# Antibody Fv design against a DUF3850 domain-containing protein

A tyrosine just ahead of a loop rich in alanine, isoleucine and leucine marks the binding site on this DUF3850 domain-containing protein from Alphaproteobacteria. Nearby strands carry several arginines and a glutamate. All structures and binding effects here are predicted by computation, not measured in a laboratory.

Target sequence: MASQTHRLKPSPTYFRAIQSGEKTFEVRRDDRGFQKGDLLHLVEYDPAIIAALALTGRSITKRISYVLTGGQLGIESGYVVLGLVDPDATQGVP

Starting antibody Fv: VH: EVQLVESGGGVVQPGGSLRLSCVASGFTYDYNGNNWVRQAPGKGLEWVAFVSDGGKKKYYAESVRGRFTISRDDSKNTVFLQMDSLRPEDTAIYYCAKVEIEENGGHIDEVEIHWGQGTLVTVSS VL: QSALTQPASVSGSPGQSITISCTGTTSDSEKYQIGSWYQQHPGKAPKAIIFDVDELQSGISNRFSGSKFGNTASLTISGLQAEDEADYYCAATTNNNKFLFGGGTKVTVL

Here is the predicted structure of the unmutated complex.
């Protein structure tokens, strides 16, 4: 029904790789109940934190195009692999 | 459980010195920032100093710059505040505050901010 | 001018919602990333409530919420309860990697 937006906080290295299109996936513990069609709002953080995380001012949004549930293919149970596309890339034929 | 225990407070005359310690235990995540924050009697919170994990970035409030030095000893999970040239306006409860960061898949996932119970510094003649 | 400004006090009755504002300067020489909120009961250490504008700390009731518009962050407490009576401080990171607290707001539950 309604897609959810999940806010994630990548380091500069991961942020740049996602922004450039080199990194089209995420591998992580499934802590959010990620589903195909959900959005990821990726807000870049500099982990050299003082009292609060420092925003770099850059963000991007991606859509989850595929969810591979862990417990298979060498992916540990409780983890997921998320395929990422641009937010409108999966507009399909009705 | 995360615990922060401050020590080293006491009564000292103006111009004197004290060294505060903050011992941390129970931290299991990366990227822990270490702060000293003080509160004068009946007043609000004032940030004093910061030291990064990995150790070389240090920042100070203008009110203490040149008089206070923050440092850490990673082998003892301890952060220090060396306070020199103390003034009556430095009278306060000094809190240690530490940022605990959990990562998931290379992203910052959860941030927990922990406070100790404080140690009292009184500067008076 | 470069301080974070909070009202000195805010009051409300049980069950009501209250909002505490925290405004940084608009000076071109400093920009504030106002994003965290701390609660302090009398005689106790501060406790973090909100991190990064609107993210609740672990174990904090969802009656607390945060928001930001322009250079003003807000903490809202809905369903006000007696235990919410405390001092509340906003905090910000400056462009010079320094940390600042607002002057504090005393919340009174009538």
């Amino acid at each position: 029904m309604a897609s959810q937006t999940h806010r994630l906080k990548p380091s500069p290295t991961y942020f740049r790789a996602i922004q450039s299109g080199e990194k089209t996936f995420e591998v992580r513990r499934d802590d959010r109940g990620f589903q195909k069609g959900d959005l990821l709002h990726l807000v870049e953080y500099d982990p050299a934190i003082i009292a609060a995380l420092a925003l770099t001012g850059r963000s991007i949004t991606k859509r989850i195009s595929y969810v591979l549930t862990g417990g298979q293919l060498g992916i540990e149970s409780g983890y997921v692999v998320l395929g990422l596309v641009d937010p409108d890339a999966t507009q399909g034929v009705p | 459980e995360v615990q922060l225990v401050e020590s080293g407070g006491g009564v000292v005359q103006p111009g004197g010195s004290l060294r505060l310690s903050c011992v941390a235990s129970g931290f299991t995540y990366d990227y822990n920032g270490n702060n000293w924050v003080r509160q004068a009697p009946g007043k609000g919170l004032e940030w004093v100093a910061f030291v990064s994990d990995g150790g070389k970035k240090k920042y100070y409030a203008e009110s203490v710059r040149g008089r206070f030095t923050i440092s850490r000893d990673d082998s003892k999970n301890t952060v220090f505040l060396q306070m020199d040239s103390l003034r009556p306006e430095d009278t306060a409860i000094y809190y240690c505050a530490k940022v605990e960061i959990e990562e998931n898949g290379g992203h910052i996932d959860e941030v927990e901010i922990h406070w100790g119970q404080g140690t009292l510094v009184t500067v008076s003649s | 001018q470069s301080a974070l400004t909070q009202p000195a006090s805010v009051s409300g009755s049980p069950g009501q919602s209250i909002t505490i504002s925290c405004t940084g300067t608009t000076s071109d020489s400093e920009k504030y990333q106002i994003g965290s909120w701390y609660q302090q009961h009398p005689g106790k250490a501060p406790k973090a409530i909100i991190f990064d504008v609107d993210e609740l700390q672990s174990g904090i009731s969802n009656r607390f919420s945060g928001s930001k518009f322009g250079n003003t962050a807000s903490l809202t407490i809905s369903g006000l309860q007696a235990e919410d009576e405390a001092d509340y401080y906003c905090a910000a990171t400056t462009n010079n990697n320094k940390f600042l607290f607002g002057g504090g707001t005393k919340v009174t539950v009538l």

Numbering is sequential along each chain. Binder residues are labelled heavy-chain or light-chain, and all others belong to the target. Each variant is made from, and compared with, the working design, meaning the best so far.

Variant 1. Heavy-chain I108Y replaces a CDR-H3 isoleucine that pairs backbones with target Lys9 and packs on Tyr45 and Pro47. Introducing it raises predicted affinity, and it enters the working design. The tyrosine keeps those contacts and also reaches Ser11, so the larger ring probably covers more surface. That appears to outweigh losses elsewhere, including the salt bridge from light-chain Asp52 to Arg7.

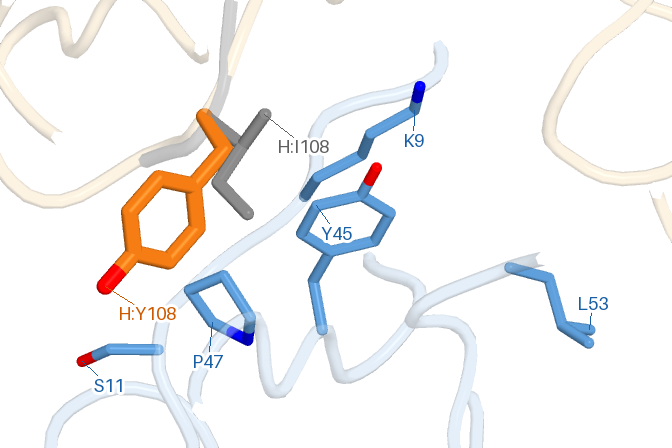
Heavy-chain I108Y near Lys9, Ser11, Tyr45 and Pro47, with the old side chain gray, the new one orange and target residues blue. Here and below, any dashes link polar atoms that lie close in one sampled model; the text counts only contacts that most of the models share.

Variant 2. Light-chain N97Y changes a CDR-L3 asparagine resting on target Ile49. As far as predicted binding goes, it is neutral, and the asparagine stays. The tyrosine lies on the same isoleucine and finds no further partner.

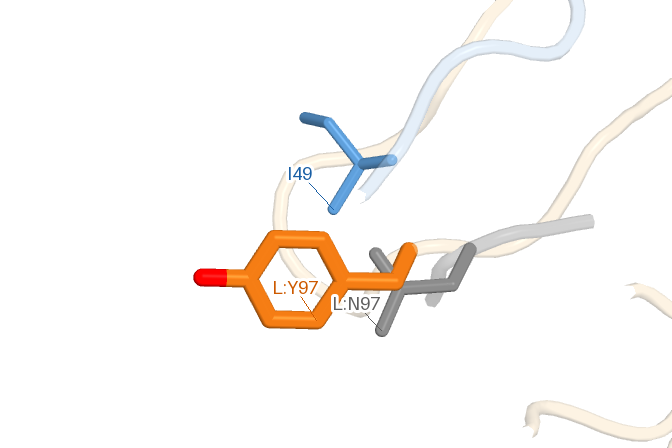
Light-chain N97Y beside target Ile49.

Variant 3. Heavy-chain G106T adds a side chain to a CDR-H3 glycine that makes a backbone hydrogen bond with target Ser11. This variant is expected to gain affinity and becomes the working design. The threonine trades Ser11 for packing on Tyr14, a hydrogen bond to Glu26 and hydrogen bonds to the Val27 backbone. Its methyl and hydroxyl seem well suited to a spot between an aromatic ring and a polar strand edge.

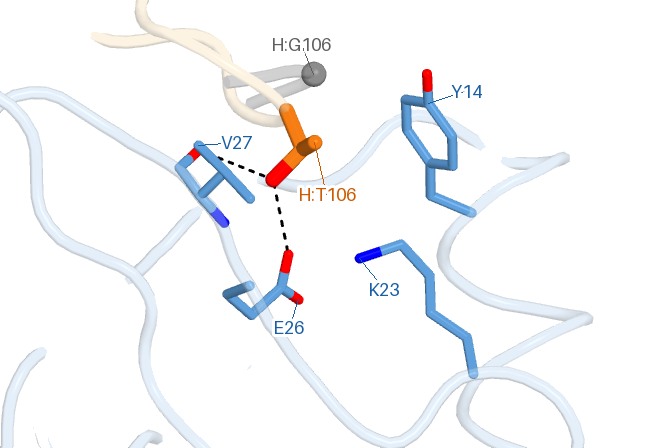
Heavy-chain G106T among target Tyr14, Lys23, Glu26 and Val27.

Variant 4. Heavy-chain N104E alters a CDR-H3 asparagine that packs on target Arg28 and Arg29 and hydrogen-bonds to Asp31 and the Arg29 backbone. Modelled engagement falls relative to the working design. The glutamate forms a salt bridge with Arg29 but gives up both hydrogen bonds, and heavy-chain Asp109 loses its bridge to Arg28. A neutral amide, able to donate hydrogen bonds, probably suits the neighbourhood of Asp31 better than another acid.

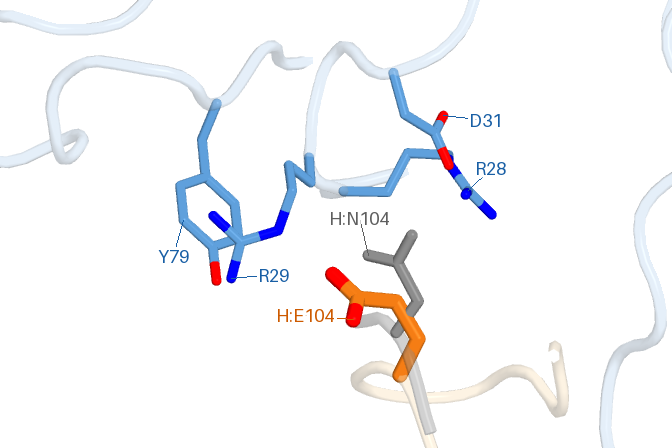
Heavy-chain N104E near target Arg28, Arg29 and Asp31.

Variant 5. Heavy-chain I101G removes a CDR-H3 side chain lying against target Tyr45 and Pro47. It is likely a large setback for binding. Glycine makes no lasting contact, and besides uncovering a hydrophobic patch it may loosen the loop.

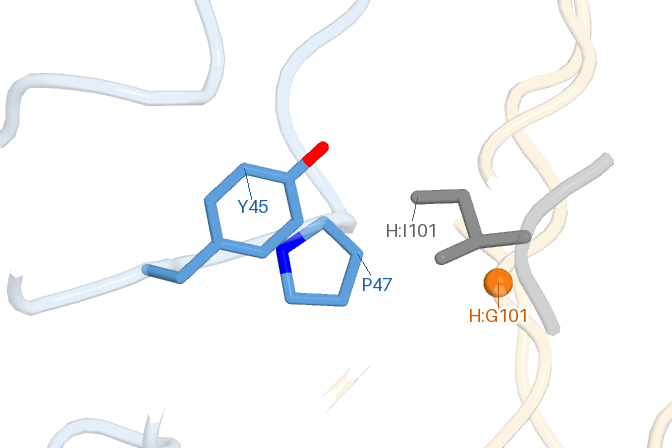
Heavy-chain I101G beside target Tyr45 and Pro47.

Variant 6. Light-chain F51I changes a framework phenylalanine that covers target Ala51, Ala52 and Leu53. Introducing it lowers predicted affinity. The isoleucine has no steady hold on the target, and a new hydrogen bond from light-chain Thr93 to the Leu53 backbone does not compensate. The ring's reach seems to matter more than hydrophobicity alone.

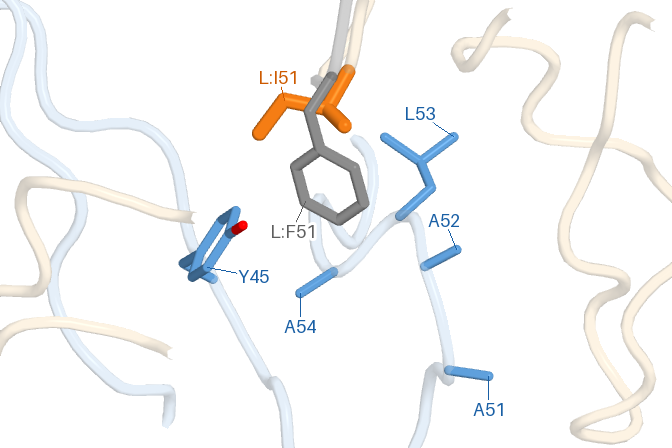
Light-chain F51I near target Ala51, Ala52 and Leu53.

Variant 7. Heavy-chain H107W enlarges a CDR-H3 histidine that sits among target Leu8, Lys9, Pro10, Glu26 and Arg28, hydrogen-bonding to the last two. For predicted binding, it is strongly detrimental. Tryptophan keeps the packing and even reaches Leu42, but the Arg28 hydrogen bond goes, as does the backbone pairing of heavy-chain Thr106 with Val27. The bigger ring may push the loop out of position.

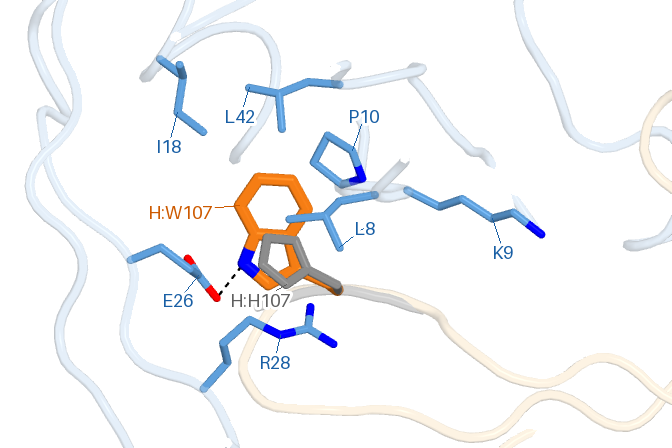
Heavy-chain H107W among target Leu8, Pro10, Glu26, Arg28 and Leu42.

Variant 8. Heavy-chain Y108K replaces the tyrosine that pairs backbones with target Lys9 and packs on Ser11, Tyr45 and Pro47. The variant is predicted to lose affinity. Lysine retains these contacts except Ser11, the one isoleucine also lacks. A broad ring apparently fills this space best, and a positive charge near Lys9 may add a penalty.

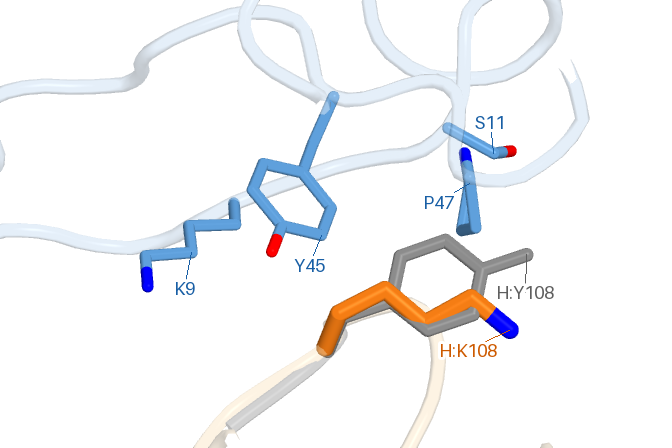
Heavy-chain Y108K near target Lys9, Ser11, Tyr45 and Pro47.

Variant 9. Heavy-chain D109E lengthens a CDR-H3 aspartate that forms salt bridges with target Arg28 and Arg32, close to the like-charged Asp31. Computed engagement is reduced. Glutamate keeps the same partners, but heavy-chain Thr106 loses its backbone pairing with Val27 and heavy-chain His107 stops packing on Arg28. The extra length may shift the neighbouring loop residues.

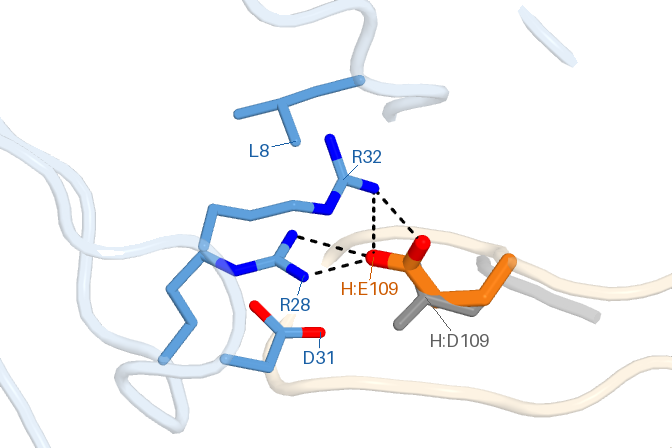
Heavy-chain D109E near target Arg28, Asp31 and Arg32.

Variant 10. Heavy-chain G105P replaces a CDR-H3 glycine that only grazes target Val27 and Arg28. Binding is predicted to suffer a major setback. Proline merely brushes Tyr14, while heavy-chain Asn104 lets go of Arg29 and Asp31. The turn probably needs a backbone shape that glycine allows and proline does not.

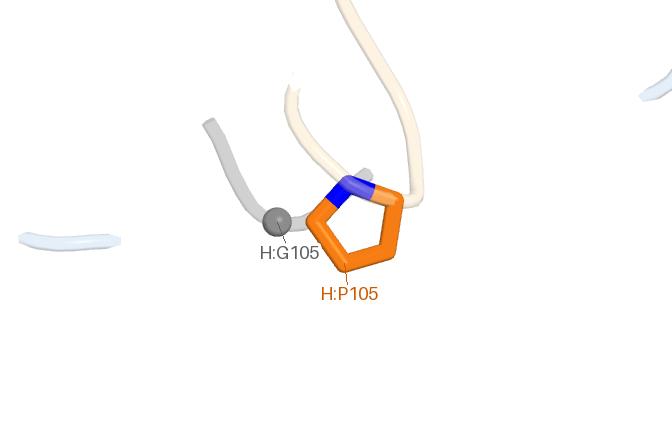
Heavy-chain G105P, with the old binder laid onto the new pose and no target residue close enough to draw.

Variant 11. Heavy-chain H107Y revisits the histidine that packs along target Leu8 to Pro10 and hydrogen-bonds to Glu26 and Arg28. Introducing it sharply lowers predicted affinity. Tyrosine keeps the Glu26 bond but leaves Arg28, and heavy-chain Thr106 again loses its pairing with Val27. Both larger aromatics fare poorly, suggesting a pocket suited to a compact ring that can both donate and accept hydrogen bonds.

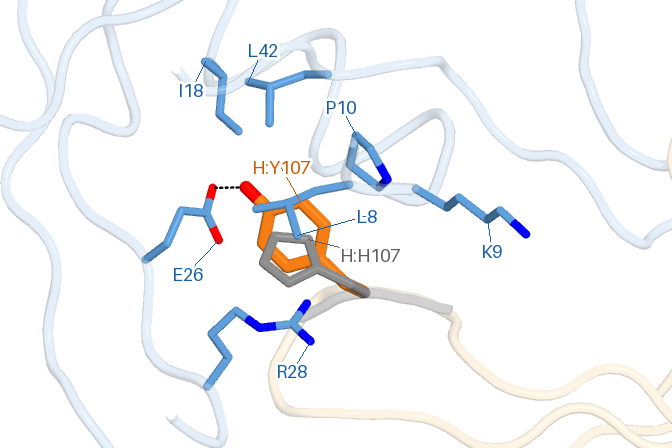
Heavy-chain H107Y among target Leu8, Lys9, Pro10, Glu26 and Arg28.

Variant 12. Heavy-chain I101L swaps the isoleucine on target Tyr45 and Pro47 for its isomer. In terms of modelled binding it is detrimental, though less so than glycine. Leucine touches the same residues, while light-chain Phe99 comes off Ala52. Bulk seems to do part of the job here, with isoleucine's branching perhaps giving a closer fit.

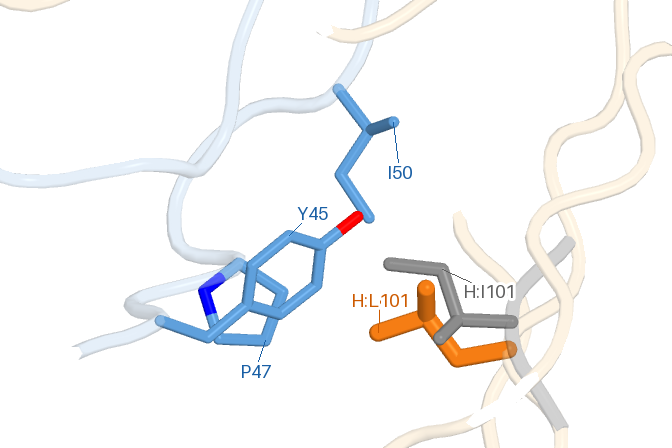
Heavy-chain I101L near target Tyr45, Pro47 and Ile50.

Variant 13. Light-chain S36F puts a ring in place of a CDR-L1 serine in faint contact with target Ala52. This variant is expected to lose much affinity. The phenylalanine packs on Ala52, but light-chain Phe51 no longer does, and hydrogen bonds from CDR-H3 to Val27 and Asp31 disappear. Crowding is a plausible cause.

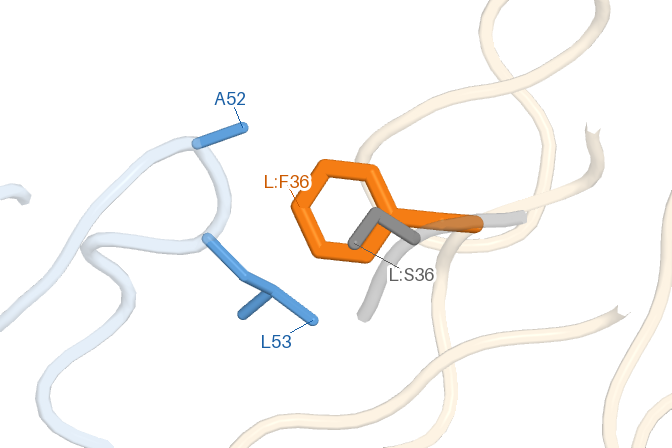
Light-chain S36F beside target Ala52 and Leu53.

Variant 14. Light-chain N96G trims a CDR-L3 asparagine with no steady target contact. Predicted engagement improves, and the substitution joins the working design. Glycine makes no steady contact either, so the interface contacts do not explain the gain.

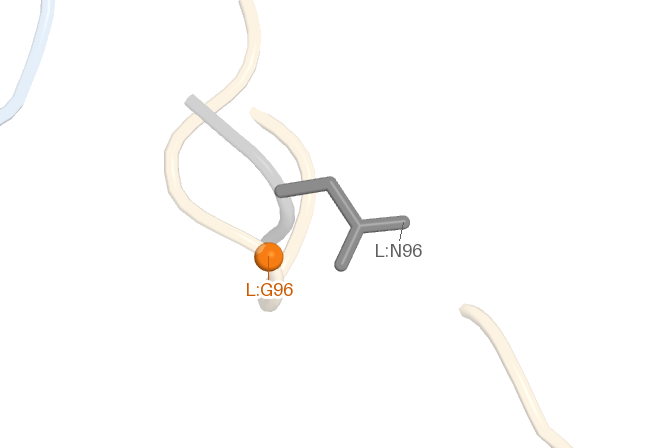
Light-chain N96G, with no target residue near enough to draw.

Variant 15. Heavy-chain F50V shrinks a CDR-H2 phenylalanine that lightly touches target Pro47, Ala48 and Ile50. It is likely a severe setback for binding. Valine loses these contacts, but they seem too slight to account for the drop. The ring may also support the surrounding binder loops.

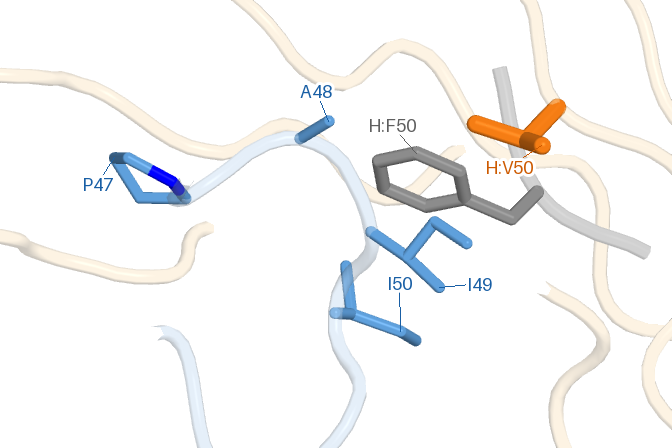
Heavy-chain F50V near target Pro47, Ala48, Ile49 and Ile50.

Variant 16. Heavy-chain Y31W changes a CDR-H1 tyrosine that packs on target Pro47 and hydrogen-bonds to its backbone. Introducing it lowers computed affinity. Tryptophan keeps neither interaction, probably because it lacks the hydroxyl and has a different shape. New packing of heavy-chain Val111 on Tyr45 does not make up the difference.

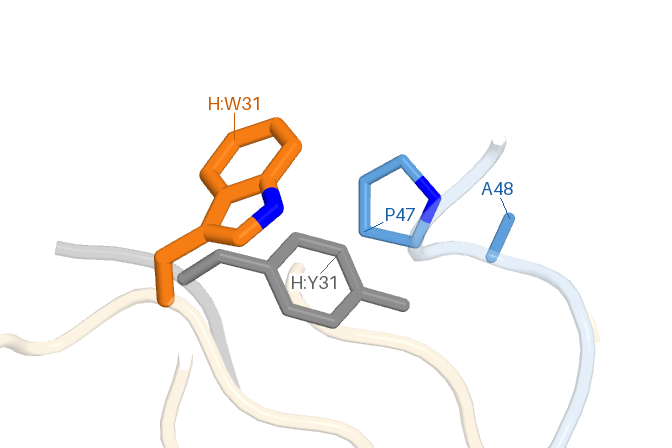
Heavy-chain Y31W beside target Pro47 and Ala48.

Variant 17. Light-chain G35Y adds a ring to a CDR-L1 glycine that skims target Ala52 and Leu53. For predicted binding, it is highly detrimental. The tyrosine only grazes Leu53, where light-chain Thr93 now packs in place of light-chain Gln33, and CDR-H3 loses hydrogen bonds to Val27 and Arg28. The position may lack room or need glycine's flexibility.

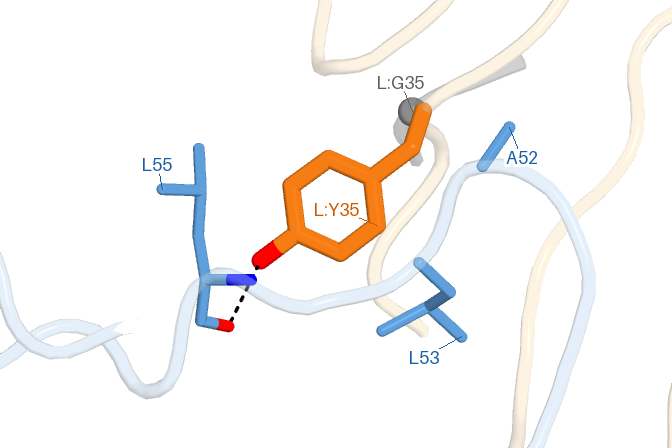
Light-chain G35Y near target Ala52, Leu53 and Leu55.

The best design overall combines heavy-chain G106T+I108Y with light-chain N96G. It is predicted to bind far better than the starting Fv, with moderate confidence in the modelled interface.

Final sequence: VH: EVQLVESGGGVVQPGGSLRLSCVASGFTYDYNGNNWVRQAPGKGLEWVAFVSDGGKKKYYAESVRGRFTISRDDSKNTVFLQMDSLRPEDTAIYYCAKVEIEENGTHYDEVEIHWGQGTLVTVSS VL: QSALTQPASVSGSPGQSITISCTGTTSDSEKYQIGSWYQQHPGKAPKAIIFDVDELQSGISNRFSGSKFGNTASLTISGLQAEDEADYYCAATTNGNKFLFGGGTKVTVL

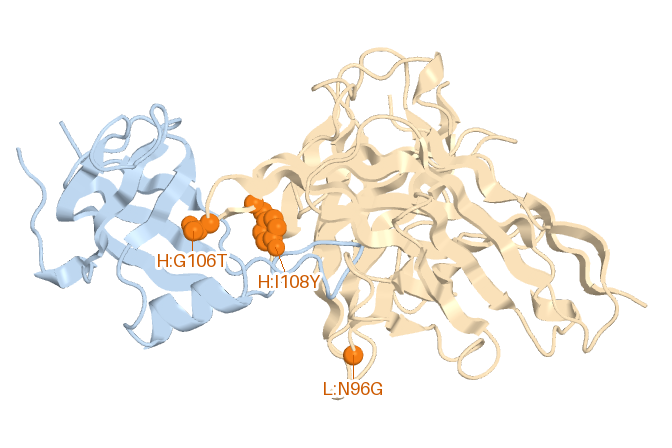
The final complex, with the target pale blue, the binder pale orange and side chains that differ from the start as orange spheres.

The predictions favor an interface led by CDR-H3. Along the target's stretch from Glu26 to Asp31, they call for short, polar side chains: heavy-chain Asn104, Thr106, His107 and Asp109, with heavy-chain Gly105 allowing the turn. Target Tyr45 and Pro47 favor aromatic or branched hydrophobic cover from heavy-chain Tyr108, Ile101 and Tyr31. Target Ala51 to Leu53 favors the ring of light-chain Phe51, with small residues at light-chain positions 35 and 36. Heavy-chain Phe50 and light-chain Gly96 are preferred despite little or no direct contact. Salt bridges from heavy-chain Glu102 to Arg29, and from light-chain Asp52 and Glu55 to Lys9, are present but untested by substitution.

The models argue against larger rings at heavy-chain 107 or 31, an acid at heavy-chain 104, proline at heavy-chain 105, lysine at heavy-chain 108 and a longer acid at heavy-chain 109. They also disfavor reshaping the hydrophobic side chains that already fit at heavy-chain 50 and 101 and light-chain 51. A new contact is not expected to help if it costs the hydrogen bonds that seat CDR-H3 on the target.